# Reading an Interface: Substitutions in a Nanobody Against a cAMP Receptor Protein

The target is a cAMP receptor protein from Planctomycetaceae, a member of a family of bacterial transcription regulators. The binder is a nanobody. Everything here, from the structures to the effects on binding, is computed; nothing has been measured in a laboratory.

Target sequence: MSTTDEKSETITITESQLAYCSMFASLTPSQRQEFLDLAEVETFTAGETILQEGHETRNLWIIFEGECEVLKSTGDDEQQRLASLEQGAVFGEMSFFNPAPHSATVKAVTDVTVLRMSRERYSELEISGLRPAHRIAYETAVVMADRLRKMDHWVSGLLADDVHPQKQEEWSEFRAKLYTHWEF

Starting nanobody sequence: QVQLVESGGSLVQPGGSLRLSCAASGRTFSIRAMGWFRQAPGKEREFVAAINFLFDLLNYADSAKGRFTLSRDNTKNTVYLQMNSLKPDDTAVYYCAAMTRPGRASRLKYYDYWGQGTQVTVSS

Predicted starting complex, target first:
Amino acid sequence: MSTTDEKSETITITESQLAYCSMFASLTPSQRQEFLDLAEVETFTAGETILQEGHETRNLWIIFEGECEVLKSTGDDEQQRLASLEQGAVFGEMSFFNPAPHSATVKAVTDVTVLRMSRERYSELEISGLRPAHRIAYETAVVMADRLRKMDHWVSGLLADDVHPQKQEEWSEFRAKLYTHWEF
Amino acid sequence: QVQLVESGGSLVQPGGSLRLSCAASGRTFSIRAMGWFRQAPGKEREFVAAINFLFDLLNYADSAKGRFTLSRDNTKNTVYLQMNSLKPDDTAVYYCAAMTRPGRASRLKYYDYWGQGTQVTVSS
């Protein structure tokens, strides 16, 4: 019978568990609970796409279990794996705060558990709980700044290996623009 | 190279309580989650409860929620399953398991280390 094939489980994330994520550590328990009341716990099976490159969905995701991969189209119907995302990783933030088509696909490698905040629900938090919304935006900016520094370090390392003087000069000029007036 | 030793299984009456423990040894730094699974005679091994070590994220099967409580002692790499309001349907061999690869702690296929099991019997 169909009831023997049903399997159910309940996954509950508490405000104290949310505090293990650095994005939420500086909030009070009440402020973390406000976020949780507006967010949803979701699961994906291995192989499912969570974010599709080129689509314009606006959600912020936090991985609590499992692994995802970031894939980028190469223009020949091929995809390149750019990164692995594991427990504690946040994704979707670029389009969440600044609407744009997703720059890459995020796909579940294993079964995953995520916490999802939609932009619409986040707007409710901005109205009712300005400090939690402000802190989350601040911590997201910290994450993005850290990623930018890592990218800078990685590119600088590549240019130092098998050095091409023209590429080093171009990178230095790009870095100057990046750090002085945010033009690309 | 993770070893798991369960203890605490016994015979109890319906409505009774038991506390199971599982001690991990070996390369315990690689453990991402520990969980309890159970297998009744003639049935497949099924999920009961698990804890993800990074977030202390607790997962419970619906059959365990409200009655069972999973906790751990980080200093001894030990997890505990407190089972209350036991029913005859809870009769099974209870297995401790450890997950050292990324995965979802409620899914049996992600567990790569298993204990030998401890028998829990609930009978009137």
């Amino acid at each position: 019978m169909s009831t023997t094939d049903e399997k159910s489980e309940t996954i509950t994330i508490t405000e104290s568990q949310l505090a293990y994520c650095s994005m939420f550590a500086s909030l009070t328990p009440s402020q973390r609970q406000e976020f949780l009341d507006l967010a949803e716990v979701e699961t994906f099976t291995a192989g499912e796409t969570i974010l599709q490159e080129g689509h314009e969905t606006r959600n912020l995701w936090i991985i609590f279990e499992g692994e995802c991969e970031v894939l980028k189209s190469t223009g020949d119907d091929e995809q390149q794996r750019l990164a692995s995302l594991e427990q504690g990783a946040v994704f979707g933030e670029m389009s969440f705060f600044n609407p744009a088509p997703h720059s890459a696909t995020v796909k579940a490698v294993t079964d995953v558990t995520v916490l999802r905040m939609s932009r619409e629900r986040y707007s409710e938090l901005e109205i009712s709980g300005l400090r939690p919304a402000h802190r989350i935006a601040y911590e997201t900016a910290v994450v993005m700044a850290d990623r930018l520094r890592k990218m800078d370090h990685w590119v600088s390392g590549l240019l130092a290996d098998d050095v091409h003087p023209q590429k080093q000069e171009e990178w230095s000029e790009f870095r100057a623009k990046l750090y002085t007036h945010w033009e690309f | 190279q993770v070893q798991l030793v369960e203890s605490g299984g016994s015979l109890v009456q319906p409505g009774g309580s038991l506390r199971l423990s599982c001690a991990a040894s070996g390369r315990t730094f690689s453990i991402r989650a520990m969980g309890w699974f159970r297998q009744a005679p003639g049935k497949e091994r099924e999920f009961v409860a698990a804890i993800n070590f990074l977030f202390d994220l607790l997962n419970y099967a619906d059959s365990a929620k409200g009655r069972f409580t999973l906790s751990r002692d980080n200093t001894k790499n030990t997890v505990y399953l407190q089972m209350n309001s036991l029913k005859p349907d809870d009769t099974a061999v209870y297995y401790c398991a450890a997950m050292t690869r990324p995965g979802r702690a409620s899914r049996l296929k992600y567990y790569d280390y298993w204990g030998q099991g401890t028998q829990v019997t609930v009978s009137s």

Residue numbers simply count along each chain and do not follow an antibody numbering scheme. In the modelled complex, the nanobody lays two loops across an acidic patch of the target. CDR2 covers target residues Tyr20, Phe64, Glu65 and Gln87, with Phe55 and Leu57 supplying greasy contact. CDR3 brings arginines to target acids: Arg104 pairs with Glu9, and Arg107 with Asp111. From CDR1, Arg32 pairs with Glu86.

Each trial below changes the parent, meaning the best design so far. A variant becomes the new parent only if it is predicted to bind better.

## Trial 1: Ser106→Arg and Tyr110→Trp

Both positions are in CDR3. In the parent, Ser106 hydrogen-bonds to the target's Glu9. Tyr110 packs against Thr110 and Asp111 of the target, and its side chain hydrogen-bonds to the backbone of Asp111.

In simulations of the complex, the double variant is predicted to bind far less favorably than the parent, which stays in place. The model finds no reliable placement for either new side chain. One plausible factor is that tryptophan lacks tyrosine's hydroxyl group, though the two substitutions are not separated.

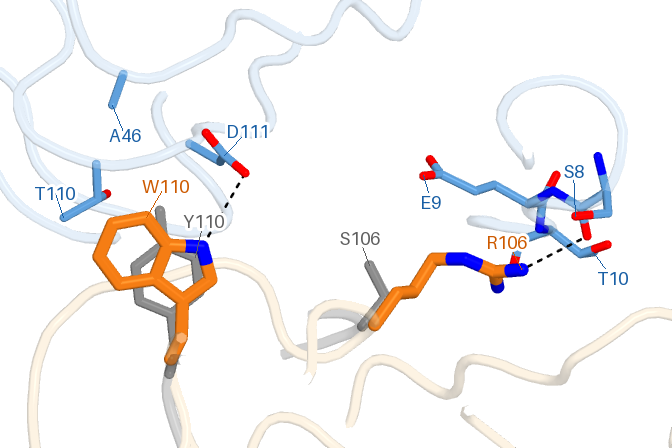
Ser106→Arg and Tyr110→Trp, with the old side chains in gray, the new ones in orange and target residues including Glu9, Thr110 and Asp111 in blue. Throughout, dashed lines are the polar contacts of just the one model drawn; the text follows the consensus of the predictions, so the two can differ.

## Trial 2: Phe55→Trp, Asp56→Val and Gly103→Asn

Phe55, in CDR2, packs against Tyr20, Cys21, Phe64, Gln87 and Gly88 of the target. Its neighbor Asp56 hydrogen-bonds to Gln17 through its backbone and to Tyr20 through its side chain, and also packs on Tyr20. In CDR3, Gly103 shares a backbone-to-backbone hydrogen bond with the target's Gly66.

Summary for this trio: a large predicted setback, so the parent is unchanged. None of the three can be placed with confidence. Asparagine may crowd a spot where glycine has no side chain, but the blame cannot be divided.

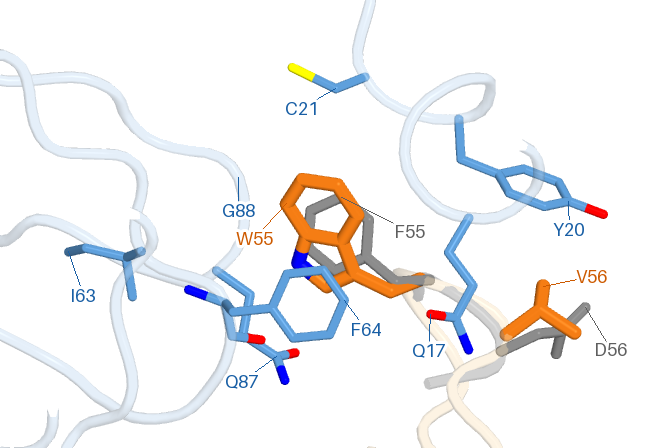
Phe55→Trp and Asp56→Val, drawn with target residues including Gln17, Tyr20, Phe64 and Gln87.

## Trial 3: Leu58→Thr and Lys109→Arg

These residues sit at the edge of the interface. Leu58, in CDR2, makes only slight contact with the target's Thr12 and Gln17, and Lys109, in CDR3, only grazes Asp111.

Against the parent, this pair is predicted to leave a poorer binder, and it is not kept. The variant's pose is too uncertain to show new contacts. Lys109→Arg preserves the positive charge and the old contacts were minor, so they do not explain the loss.

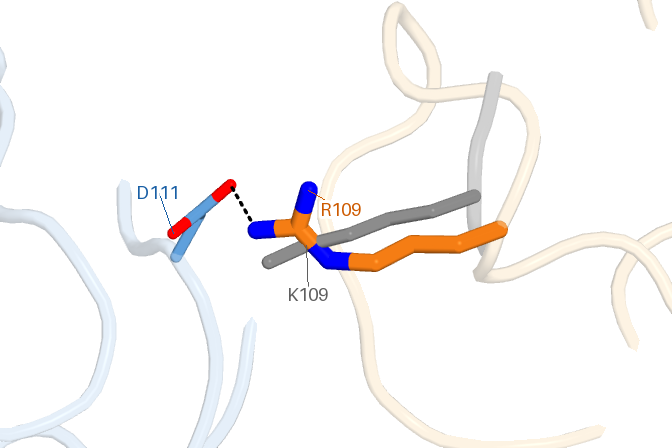
Lys109→Arg, drawn with the target's Asp111.

## Trial 4: Asp56→Glu, Asn59→Glu and Ser106→Asp

Asp56 holds Gln17 and Tyr20 of the target, as described above. Asn59, also in CDR2, hydrogen-bonds to the target's Glu65, and Ser106 does the same with Glu9.

This variant is thought to be about as able to bind the target as the parent, which is retained. Glu56 keeps the backbone hydrogen bond to Gln17 but loses Tyr20. Glu59 now packs on Ile11 yet sits near Glu65, while Asp106 lies close to Glu9 and Glu65. Elsewhere, the binder's Leu57 gains contact with Ile11 and its Lys65 loses Thr10. Repulsion between like charges may offset what is gained.

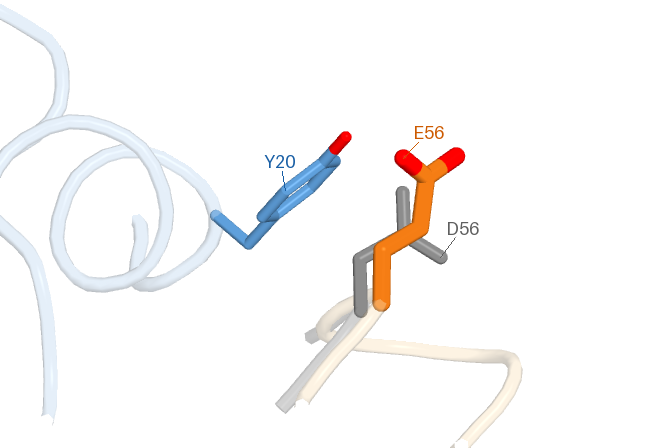
Asp56→Glu, drawn with the target's Tyr20.

## Trial 5: Asn59→Lys, Ala105→His and Arg107→Tyr

Asn59 hydrogen-bonds to the target's Glu65. Ala105, in CDR3, reaches the same glutamate with a hydrogen bond from its backbone. Arg107, further along that loop, forms a salt bridge with Asp111.

The predicted grip of this variant on the target loosens greatly, and the parent remains. No dependable contacts emerge at the three sites. Tyrosine has no positive charge with which to replace the Arg107 salt bridge, which may contribute, but the other two changes could matter as well.

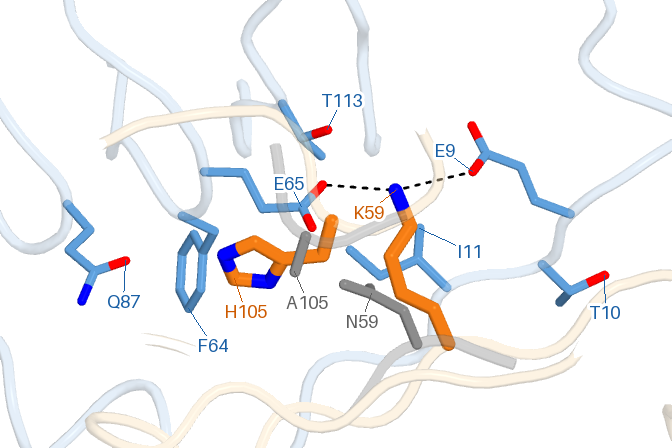
Asn59→Lys and Ala105→His, drawn with target residues including Ile11, Phe64 and Glu65.

## Trial 6: Arg32→His and Asn52→Tyr

Arg32 is the CDR1 residue that forms a salt bridge with the target's Glu86. Asn52, in CDR2, uses its side chain to hydrogen-bond to the backbone of Phe64 and to Gln87.

The way I see it, this pair is a heavy predicted loss for binding, and the parent carries on. The model cannot settle either residue. Histidine is mostly uncharged at neutral pH, so it may be a weaker partner for Glu86; the contribution of Tyr52 is unknown.

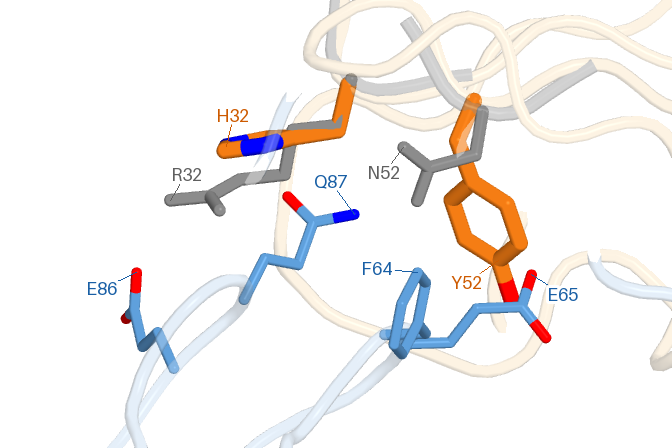
Arg32→His and Asn52→Tyr, laid onto the earlier design's pose, with the target's Phe64, Glu65, Glu86 and Gln87.

## Trial 7: Pro102→His, Arg104→Tyr and Arg107→Tyr

All three lie in CDR3. Pro102 packs on the target's Glu67. Arg104 pairs with Glu9 and rests on Thr43 and Asp111, while Arg107 pairs with Asp111.

In simulations with the target, this triple variant is predicted to bind much less favorably than the parent, which is kept. Its contacts cannot be read with confidence. Two arginines that face target acids become uncharged tyrosines, so lost charge pairing is a likely reason, with the share due to His102 unresolved.

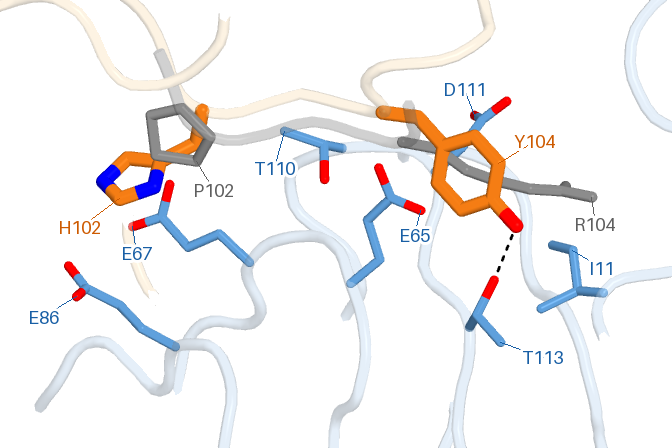
Pro102→His and Arg104→Tyr, drawn with target residues including Glu65, Glu67 and Asp111.

## Trial 8: Leu54→Gln, Asp56→Tyr and Ser106→Ile

Leu54, in CDR2, packs on the target's Gln87. Asp56 still holds Gln17 and Tyr20, and Ser106 hydrogen-bonds to Glu9.

Summary for this trio: a predicted improvement, and all three substitutions enter the new parent. Gln54 adds a hydrogen bond to Gln87 while keeping its packing. Tyr56 keeps the backbone hydrogen bond to Gln17 and packs on Tyr20, though the side-chain hydrogen bond there is gone. Ile106 packs on Glu9 instead of hydrogen-bonding to it. Elsewhere, the binder's Arg104 gains a salt bridge with Glu65 and a hydrogen bond to Thr113, while Asn59 loses its hydrogen bond to Glu65. The extra charge pairing may help, but no single substitution can claim the gain.

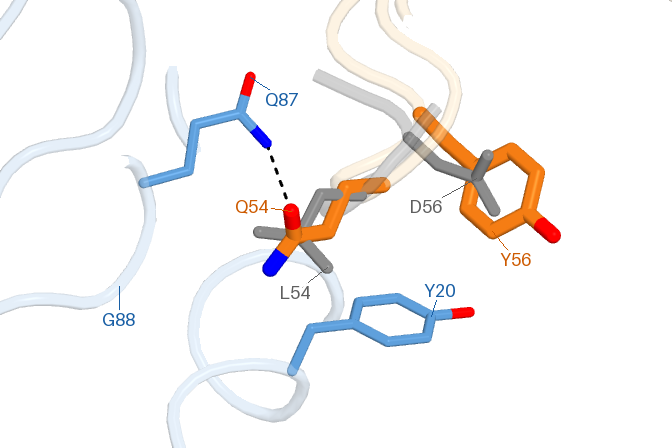
Leu54→Gln and Asp56→Tyr, drawn with the target's Tyr20, Gln87 and Gly88.

## Trial 9: Arg32→Ser, Ala105→Val and Tyr110→Arg

Arg32 pairs with the target's Glu86, and the backbone of Ala105 hydrogen-bonds to Glu65. Tyr110 packs on Thr110 and Asp111, and in this parent it hydrogen-bonds to both the backbone and the side chain of Asp111.

Against the parent, this trio is predicted to leave a much poorer binder, so nothing is carried forward. The new side chains have no trustworthy positions. Serine cannot supply the charge that Arg32 offers Glu86, one possible cause among three.

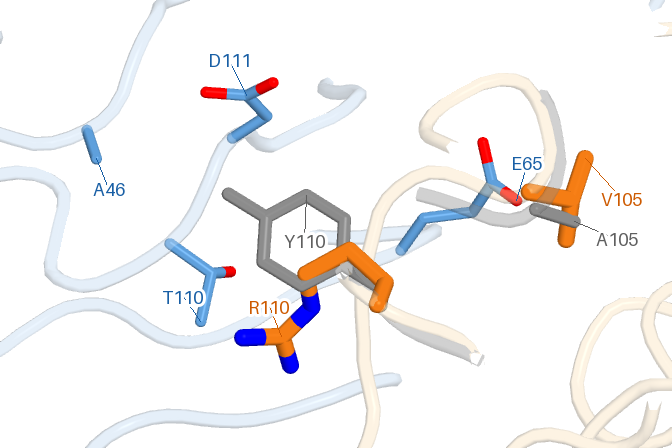
Ala105→Val and Tyr110→Arg, laid onto the earlier design's pose, with target residues including Glu65, Thr110 and Asp111.

## Trial 10: Phe55→Leu

This substitution stands alone. Phe55 is the broad CDR2 contact, touching Tyr20, Cys21, Phe64, Gln87 and Gly88 of the target.

The variant is thought to be far less able to bind the target, and Phe55 stays in the parent. Here the predicted effect belongs to one residue. Leucine is also greasy, however, and its placement is uncertain, so the contacts do not reveal why it fares so badly.

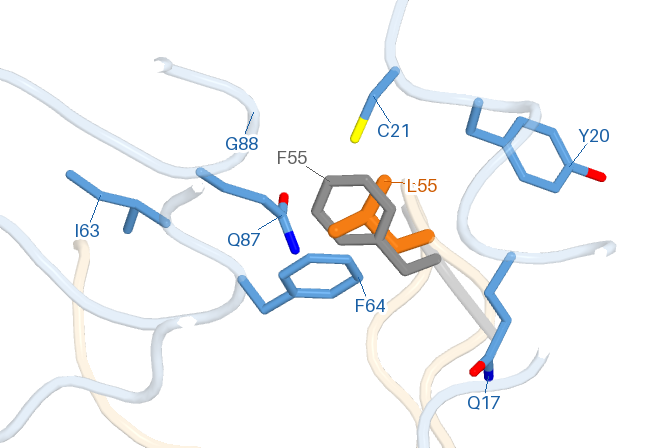
Phe55→Leu, drawn with target residues including Tyr20, Cys21, Phe64 and Gln87.

## Trial 11: Asn52→Tyr, Tyr56→Asn and Pro102→Ser

In the current parent, Asn52 hydrogen-bonds to the target's Gln87. Tyr56 packs on Tyr20 while its backbone holds Gln17, and Pro102 packs on Gly66 and Glu67.

The predicted grip of this variant neither tightens nor loosens appreciably, and the parent is retained. Tyr52 hydrogen-bonds to Glu65 and packs on Glu65 and Gln87. Asn56 keeps the Gln17 bond and adds one to Tyr20, and Ser102 keeps both of its neighbors. Leu57 gains Gln17 and Phe64 but loses Glu65, and Asn59 gains Ile11. Against that, Gln54 loses its hydrogen bond to Gln87 and Arg104 its contact with Thr43. Gains and losses seem to balance.

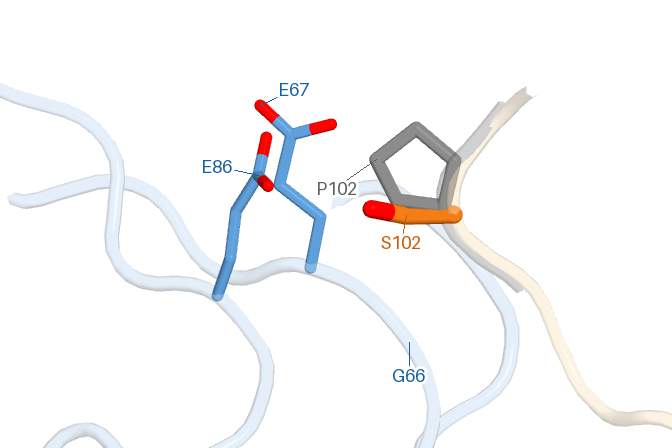
Pro102→Ser, drawn with the target's Gly66, Glu67 and Glu86.

## Trial 12: Gly103→Ser

Another single substitution, this one in CDR3. Gly103 joins the target's Gly66 through a backbone-to-backbone hydrogen bond.

The way I see it, Gly103→Ser is a severe predicted loss for binding, and glycine remains in the parent. The model gives no confident position for the serine. Even a small side chain may be too much where the two backbones meet.

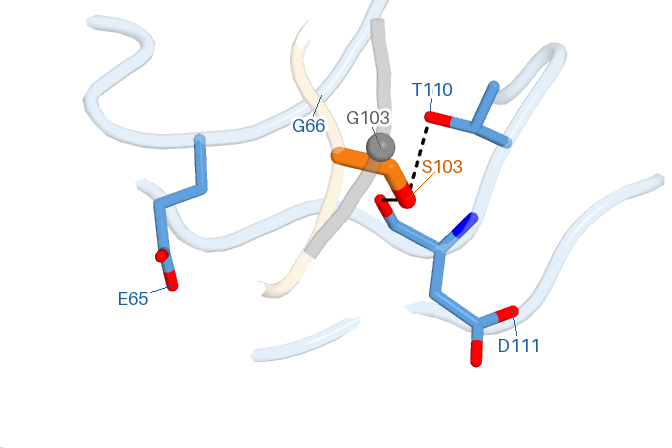
Gly103→Ser, drawn with the target's Glu65, Gly66, Thr110 and Asp111.

## Trial 13: Gln54→Phe

Gln54, which arrived in CDR2 with an earlier trio, both hydrogen-bonds to and packs on the target's Gln87.

In simulations of the complex, the Gln54→Phe variant is predicted to bind more favorably than the parent and replaces it. Phe54 gives up the hydrogen bond but still packs on Gln87. Its larger, greasy aromatic surface may more than repay the lost bond, and as the only change it earns the predicted gain by itself.

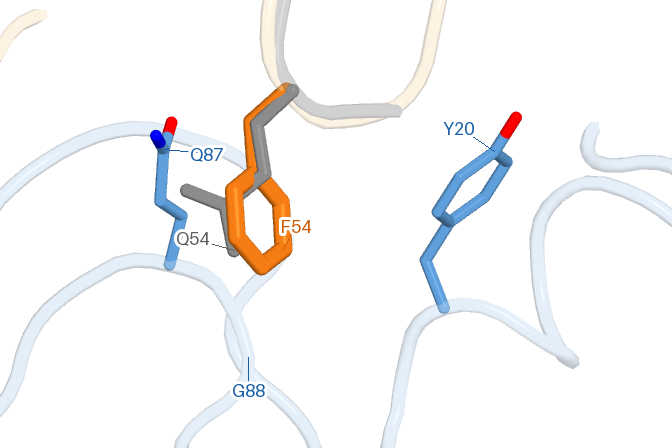
Gln54→Phe, drawn with the target's Tyr20, Gln87 and Gly88.

## Trial 14: Arg32→Lys, Leu57→Tyr and Pro102→Val

Arg32 keeps its salt bridge with the target's Glu86. Leu57, in CDR2, packs on Ile11 and Glu65, and Pro102 now touches Gly66, Glu67 and Glu86.

Summary for this trio: a large predicted setback, leaving the parent as it was. No confident contacts replace the old ones. Lysine retains a positive charge, so loss of charge at position 32 cannot be the explanation here, and the cause stays open.

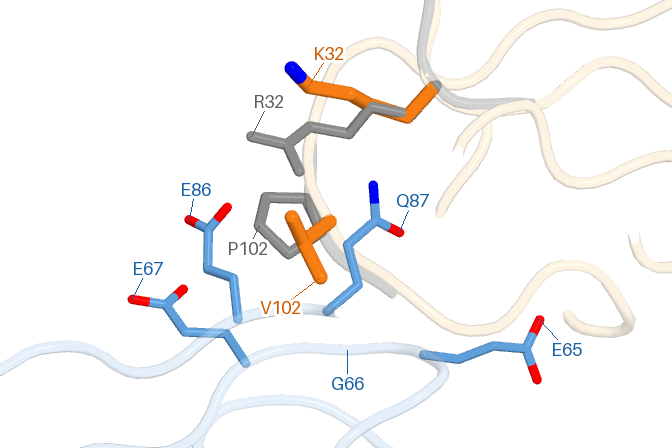
Arg32→Lys and Pro102→Val, laid onto the earlier design's pose, with target residues including Glu65, Glu67 and Glu86.

## Trial 15: Pro102→Ser

Here the proline changes by itself. It packs on Gly66, Glu67 and Glu86 of the target.

Against the parent, Pro102→Ser is predicted to leave a poorer binder, and proline is kept. Ser102 still meets Gly66 and Glu67 but loses Glu86. The smaller, polar side chain probably covers less of this surface.

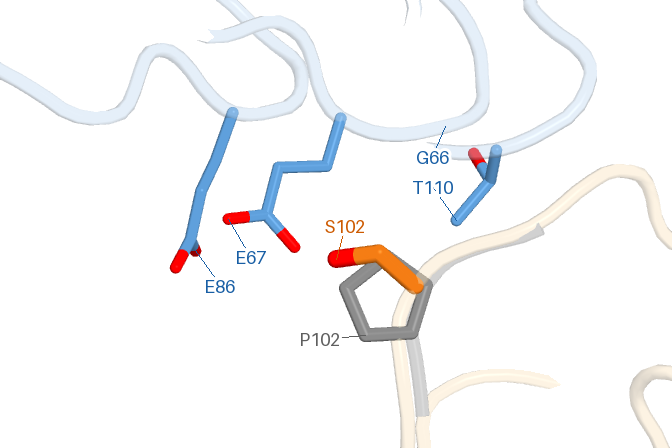
Pro102→Ser, drawn with the target's Gly66, Glu67, Glu86 and Thr110.

## Trial 16: Phe55→Ile and Asn59→Tyr

Phe55 still spans Tyr20, Cys21, Phe64, Gln87 and Gly88 of the target. Asn59 packs only on Ile11.

This variant is thought to be better able to bind the target, and both substitutions join the parent. Ile55 keeps just Tyr20 and Phe64. Tyr59 packs on Ile11 and Glu65 and hydrogen-bonds to Glu65. Nearby, Asn52 trades its Gln87 hydrogen bond for one to the backbone of Phe64 and packs on Glu65, Phe54 gains Phe64, and Ile106 loses Glu9. The new contacts of Tyr59 may outweigh those given up at position 55, but the pair is not tested apart.

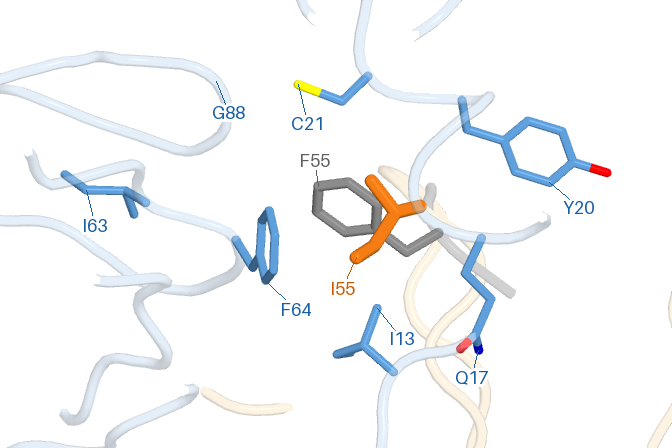
Phe55→Ile, drawn with target residues including Tyr20, Cys21, Phe64 and Gly88.

## Trial 17: Ile55→Leu, Tyr56→Phe and Tyr110→Phe

Ile55 packs on the target's Tyr20 and Phe64. Tyr56 packs on Tyr20 as its backbone holds Gln17, and Tyr110 both packs on and hydrogen-bonds to Asp111.

The predicted grip of this variant loosens greatly, so the parent stands. Its contacts cannot be assigned. Phenylalanine has no hydroxyl group, so Phe110 cannot keep the side-chain hydrogen bonds to Asp111; that may be part of the loss, alongside the changes at 55 and 56.

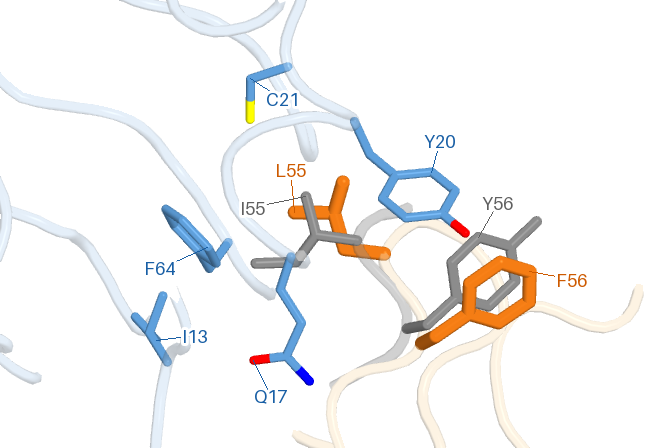
Ile55→Leu and Tyr56→Phe, drawn with target residues including Gln17, Tyr20 and Phe64.

## The best design

The best design overall is the parent formed in trial 16. It differs from the start by Leu54→Phe, Phe55→Ile, Asp56→Tyr, Asn59→Tyr and Ser106→Ile, and is predicted to bind far better than the starting nanobody.

Final nanobody sequence: QVQLVESGGSLVQPGGSLRLSCAASGRTFSIRAMGWFRQAPGKEREFVAAINFFIYLLYYADSAKGRFTLSRDNTKNTVYLQMNSLKPDDTAVYYCAAMTRPGRAIRLKYYDYWGQGTQVTVSS

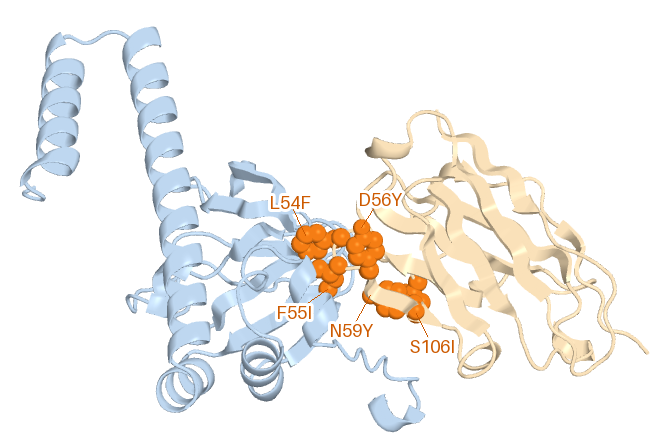
The whole final complex, with the target in pale blue, the binder in pale orange and the side chains that differ from the start as orange spheres.

## What this target wants from a binder

The predictions favor a CDR2 that is greasy and aromatic. Phenylalanine at 54 has the clearest support, having been tested alone against glutamine. Tyrosine at 56 and 59 appears in improved designs, reaching Tyr20 and Glu65 of the target, but always in company. Position 55 is particular: leucine alone is strongly disfavored in place of phenylalanine, while isoleucine is accepted alongside Tyr59, a difference the contacts do not explain.

Around the acidic patch, the predictions favor keeping arginine at 32, 104 and 107, facing Glu86, Glu9 with Glu65, and Asp111. Every variant that replaces one of them is predicted to fare far worse, though always with other changes, and even lysine at 32 is no exception. Added acids at 59 and 106 bring no predicted benefit.

In CDR3, the predictions favor leaving Gly103 bare, since serine alone is costly, and keeping Pro102, since serine alone is worse. Tyr110 is best kept too, for its ring and its hydroxyl, although its replacements were never tested singly. Isoleucine at 106 came with a predicted gain, but its own share is unknown.